Client: How does a small binder grip a surface where oily side chains lie beside a mix of acids and bases? My target is a GINS subunit domain-containing protein.

Target sequence: MFTGLRDVVEENRVENLHSVVKVMLTVDVPRLSYAGRTFEDLKKGAVLNVWRWVAEVLVARRCAEYVSKQSPANQLLQIEWREKNNPGELQPLQKYFYVELLREGVLDDYAVKKLRDIITMRMMKIVSIAAKRLDGEIVRRMTPEEEALYKAVYRVVDEWLKAIEHGEGGGDGGATS

Starting minibinder: SFFEEFKEQVKTVEEEPGNQRFKSLLEKYAKIYIEAAKIAGIPIDEEGKAALQKAKELLESNN

Backbone model:
Amino acid sequence: MFTGLRDVVEENRVENLHSVVKVMLTVDVPRLSYAGRTFEDLKKGAVLNVWRWVAEVLVARRCAEYVSKQSPANQLLQIEWREKNNPGELQPLQKYFYVELLREGVLDDYAVKKLRDIITMRMMKIVSIAAKRLDGEIVRRMTPEEEALYKAVYRVVDEWLKAIEHGEGGGDGGATS
Amino acid sequence: SFFEEFKEQVKTVEEEPGNQRFKSLLEKYAKIYIEAAKIAGIPIDEEGKAALQKAKELLESNN
């Protein structure tokens, strides 16, 4: 198992808990305090932008609901179509794409299978991009988890090619970009 | 839920106790869990207390 990959995945999950999401209050909330901030006299119907873990607490307590959520199934079908129809390209995904979709209770079993198909298609493209040692804008289309895979493959291929090419420049420690 | 993620992170640190990045993430999860309980107005149950105690022990063992 790639130790650096597990670090990236776990860090992205914690960072996502501090991403901002929009909720609408379903009851009056007299006081809400977190992270040194205090909001008072919040009324039913108020729309708040709060950290994801705060939103999770409010929703679990039935004090709020998430605002503007596209159907996961529709989102996945659109992404799959774009990935299939553009085989020489990698479609941009938002930073928290995998973390948000894989959180418990977001996807049913059918949607998880669809997500797995997308992961496989993107993985094949990313491995190819890394093996060709391509860089630049295409790397920016990757999620942090995907970039970790890219870097690992790039490094292995770069080191292998340098060894085969009689060690030209191979001793400087700059095996990866 | 983030409590389930917190419990997973405790296990992750148990598996690699020398990994300081994993310990940093564990500390962040523990702080979130404590602050979330205050906002919810619900006392931390025995399972949560046990997980927090384990996290404390893991964070202190390499300091």

Consultant: It has to cover the nonpolar patch while leaving charged groups with partners or water. Here two binder helices meet target V14, L17, W53 and V57, flanked by target charges such as R6, E10 and R13. All structures and outcomes here are computed, not measured.

Client: Is the E35F candidate predicted to strengthen or weaken binding?

Consultant: Predicted to weaken it greatly. Binder E35, in helix 2, rests against target Y34 and W53 and hydrogen-bonds to the backbone of target A35. Phenylalanine cannot make that bond, which may be why no reliable bound arrangement emerges.

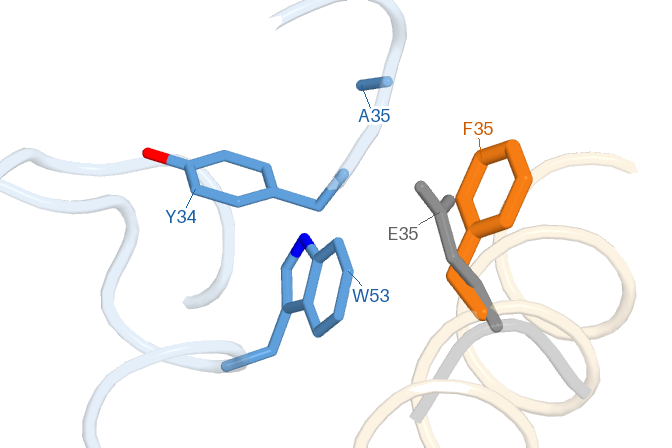
Binder E35F beside target Y34, A35 and W53, with the old side chain gray, the new one orange and target residues blue. The close-ups each come from a single predicted structure, whose polar contacts are dashed; the description keeps to bonds found in a majority of the models.

Client: Does F2W reduce how well the binder holds on?

Consultant: No, the predicted hold is about the same. In helix 1, tryptophan keeps phenylalanine's contacts with target L17, W53 and E56 but loses V57. Elsewhere, binder I39 gains packing while binder E5 and E8 lose salt bridges, perhaps an even trade. The start remains the best design so far.

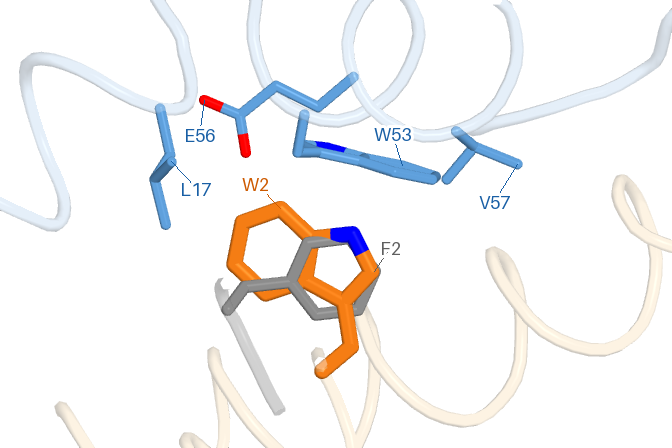
Binder F2W with target L17, W53, E56 and V57.

Client: Tighter or looser binding after I32Y?

Consultant: Far looser, as modelled. Binder I32, in helix 2, nestles among target L17, H18 and W53. With tyrosine the binder cannot be placed with confidence, suggesting that the large ring does not fit.

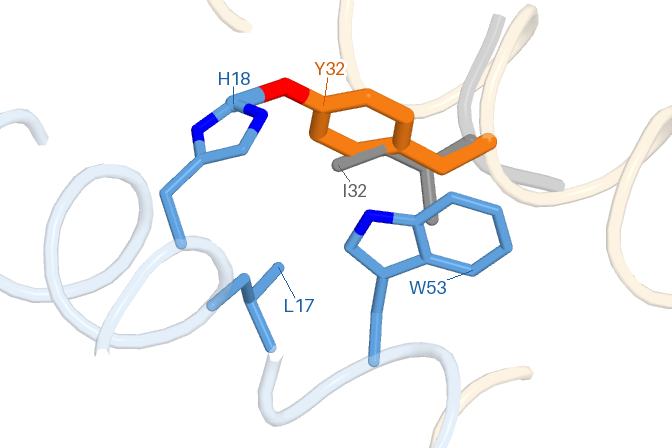
Binder I32Y with target L17, H18 and W53.

Client: Tell me whether E35L binds better or worse than the best design so far.

Consultant: Much worse in the prediction, with no dependable complex. Leucine is smaller than phenylalanine but equally unable to hydrogen-bond to the target's A35 backbone, so the missing polar group looks a likelier cause than ring bulk.

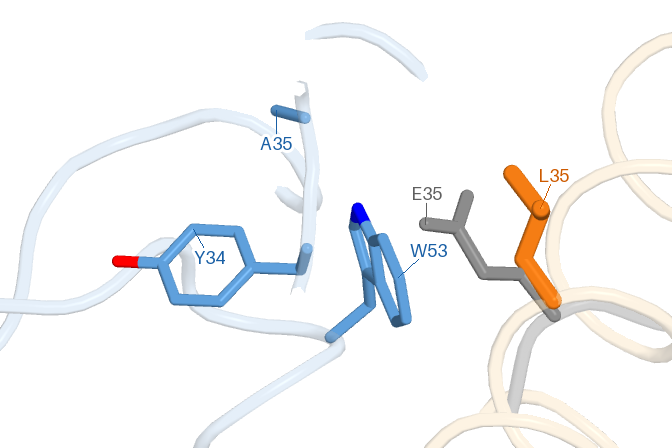
Binder E35L with target Y34, A35 and W53.

Client: Should I expect L25Y+E35F to leave binding intact, or change it?

Consultant: Expect a large change for the worse. Binder L25, in helix 2, lies against target E10, E11 and V14, but this candidate's placement is too uncertain to read new contacts. E35F does that alone, so the tyrosine's own effect is unknown.

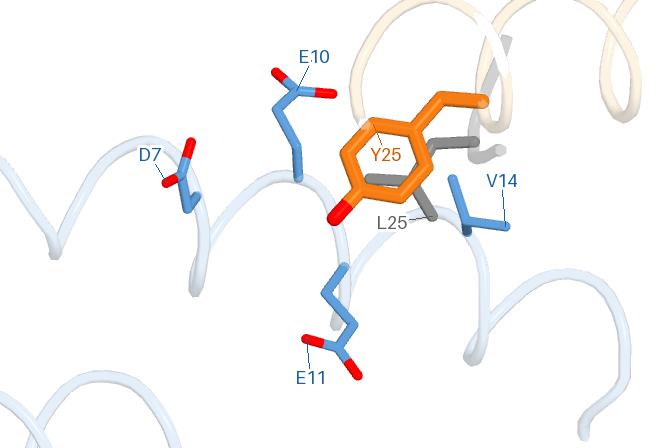
Binder L25Y with target D7, E10, E11 and V14.

Client: How would you describe the impact of I32V on binding?

Consultant: Strongly negative, the prediction says, and no trustworthy docked structure remains. Valine offers one carbon less to target L17, H18 and W53. Taken with the tyrosine result, this suggests a space closely matched to isoleucine.

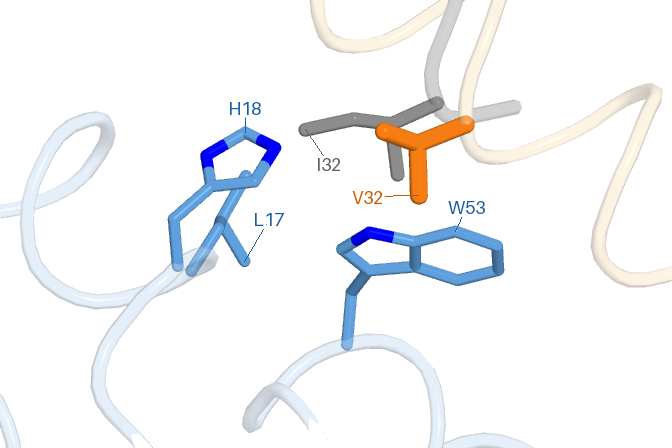
Binder I32V with target L17, H18 and W53.

Client: Is E5D predicted to strengthen or weaken binding?

Consultant: Predicted to weaken it. Binder E5, in helix 1, leans on target R13 and forms salt bridges with it and target R103. Aspartate keeps only the R13 bridge, probably because it carries the same charge with less reach. Binder E8 and N19 also lose their links to target R13 and D7, respectively.

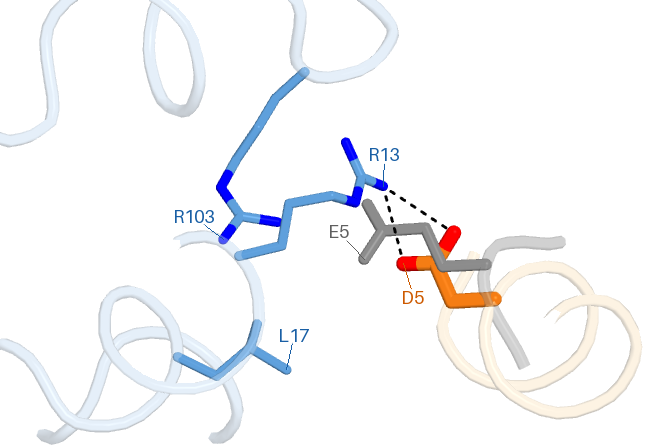
Binder E5D with target R13, L17 and R103.

Client: Does E8W reduce the binder's hold?

Consultant: Yes, the computed hold is reduced. This helix 1 glutamate pairs with target R13, whereas tryptophan only grazes target R6 and E10. Binder E5 also loses its bridge to target R103. The ring apparently buries too little surface to repay the lost charge pairing.

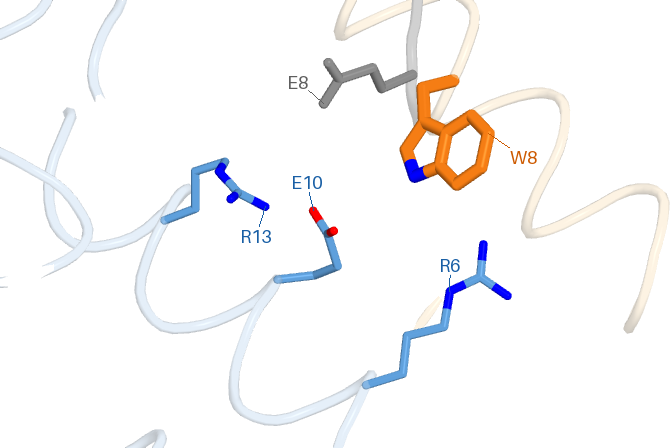
Binder E8W with target R6, E10 and R13.

Client: Tighter or looser after T12L?

Consultant: Tighter, as predicted, making this the best design so far. In helix 1, threonine touches and hydrogen-bonds to target R6. Leucine gives up that bond but lies against both target R6 and E10. Charged side chains have hydrocarbon stems, which plausibly suit leucine. Binder Q9 also gains a hydrogen bond to target E10, though binder E15 loses its bridge to target R6.

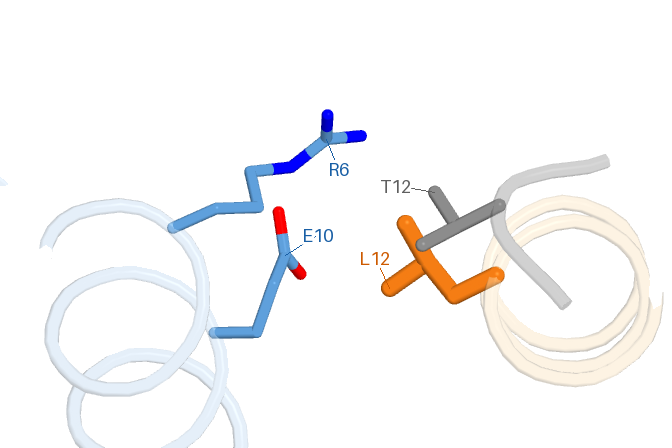
Binder T12L with target R6 and E10.

Client: Tell me whether L12E+R21N leaves that design binding better or worse.

Consultant: Worse, by the prediction, so binder L12 and R21 stay. The glutamate forms a salt bridge with target R6 but sits near the like charge of target E10. In helix 2, asparagine hydrogen-bonds to target D7 but forfeits arginine's bridge to target E11. Either substitution could be responsible.

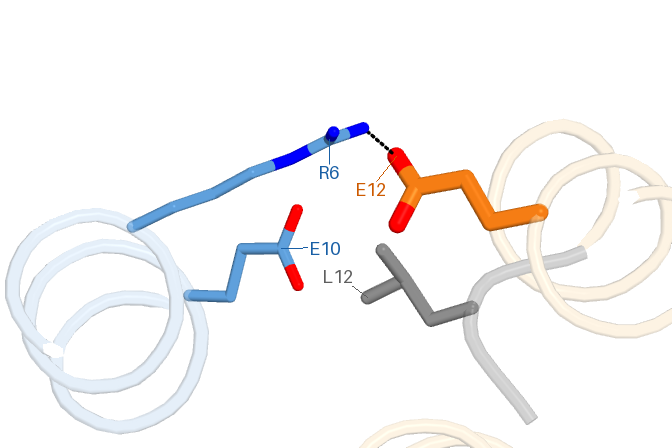
Binder L12E with target R6 and E10.

Client: Should I expect K28M to leave binding intact?

Consultant: No, expect it to become far worse. Lysine and methionine both touch target V14 from this helix 2 position, so the contacts do not explain the drop.

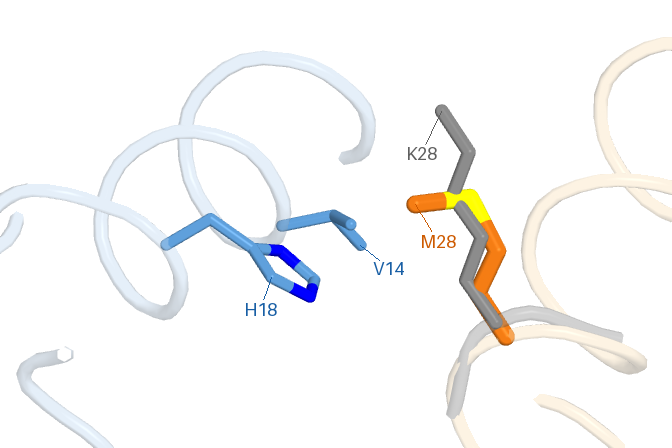
Binder K28M with target V14 and H18.

Client: How would you describe the impact of F2Y+F22L?

Consultant: Positive for predicted binding, and both join T12L in the best design so far. Tyrosine keeps the ring against target L17, W53 and V57, and adds packing and a hydrogen bond with target E56. In helix 2, binder F22 rests on target R6, D7 and E10, while leucine merely brushes R6 and D7. Binder E16 gains a bridge to target R6. The new hydroxyl is an appealing explanation, but neither substitution appears alone.

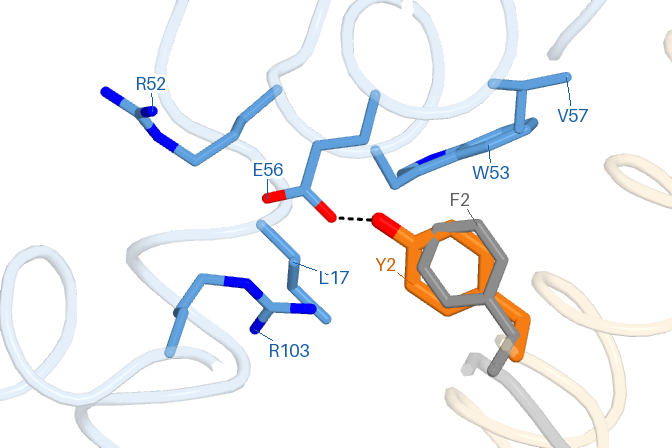
Binder F2Y with target L17, R52, W53, E56, V57 and R103.

Client: Is A36V predicted to strengthen or weaken binding?

Consultant: Predicted to weaken it severely, leaving no credible bound position. Binder A36, in helix 2, sits directly against target W53, where there is probably room for a methyl group but not a branched side chain.

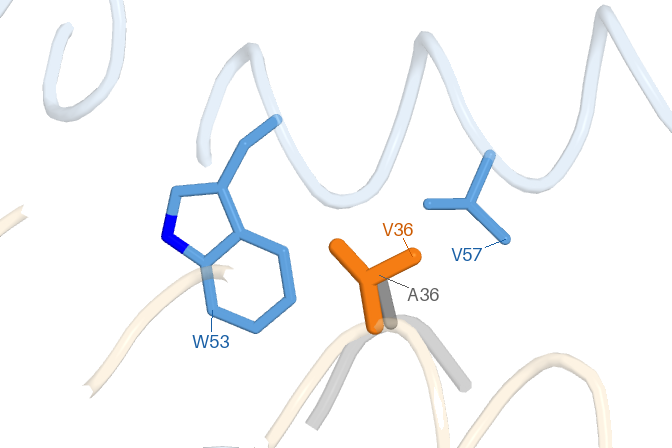
Binder A36V with target W53 and V57.

Client: Does E35Q loosen the hold?

Consultant: No, the modelled hold is essentially unaffected, and binder E35 stays. Glutamine preserves both the hydrogen bond to the target's A35 backbone and the contact with target W53. Set beside phenylalanine and leucine, it suggests that hydrogen bonding matters here more than charge.

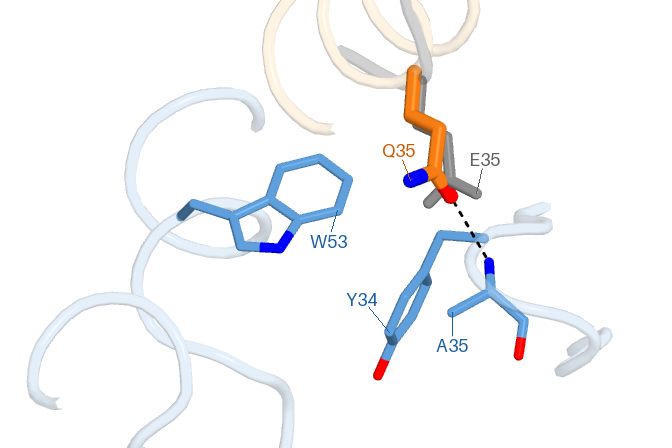
Binder E35Q with target Y34, A35 and W53.

Client: Tighter or looser after Y29E+A40Q?

Consultant: Neither, really, in the prediction, so this helix 2 pair is not carried forward. At binder position 29, glutamate keeps target V14 but exchanges contact with target L17 for a salt bridge to target R13. At binder position 40, glutamine retains alanine's packing and backbone hydrogen bond with target R61 and also reaches target V57. Gains and losses may cancel.

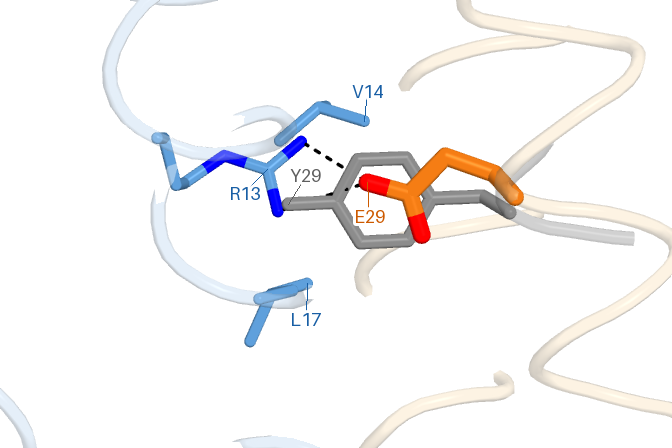
Binder Y29E with target R13, V14 and L17.

Client: Tell me whether L25V binds better or worse than the best design so far.

Consultant: Better, as computed, and it is kept. Valine touches target E10, E11 and V14 just as leucine does. Binder R21 gains packing and a salt bridge with target D7, although binder E16 comes near that same acid. The smaller side chain may let the helix settle more favorably, but its own contacts do not explain the gain.

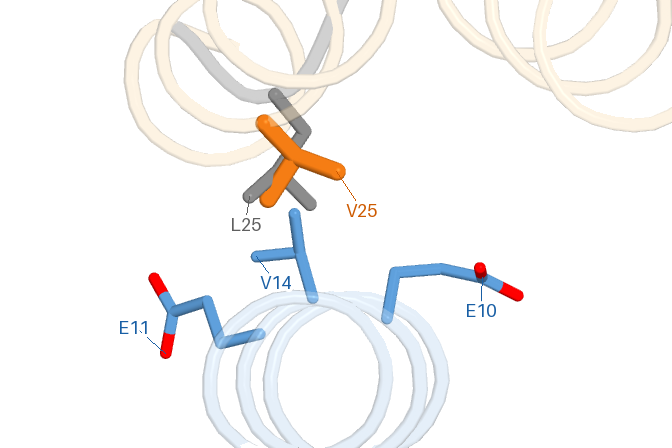
Binder L25V with target E10, E11 and V14.

Client: Which candidate ranks highest overall?

Consultant: F2Y+T12L+F22L+L25V, which has a confidently modelled interface and is predicted to bind far better than the start.

Final sequence: SYFEEFKEQVKLVEEEPGNQRLKSVLEKYAKIYIEAAKIAGIPIDEEGKAALQKAKELLESNN

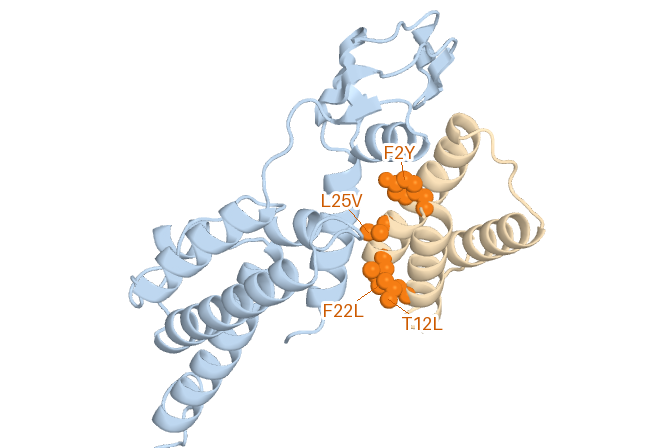
The whole final complex, with the target pale blue, the binder pale orange and side chains that differ from the start as orange spheres.

Client: What does this target want from a binder?

Consultant: The predictions favor a close fit around target W53: isoleucine at binder position 32, alanine at 36, and glutamate or glutamine at 35 to bond with the target backbone. An aromatic ring at binder position 2, tyrosine in the top candidate, covers this patch along with binder I39. Toward the charged end, they favor leucine at binder position 12 and valine at 25 against the target's side-chain stems, with binder E5, E8, R21 and K28 retained. They disfavor resizing binder position 32, enlarging 36, shortening 5, putting tryptophan at 8, or making 28 or 35 nonpolar.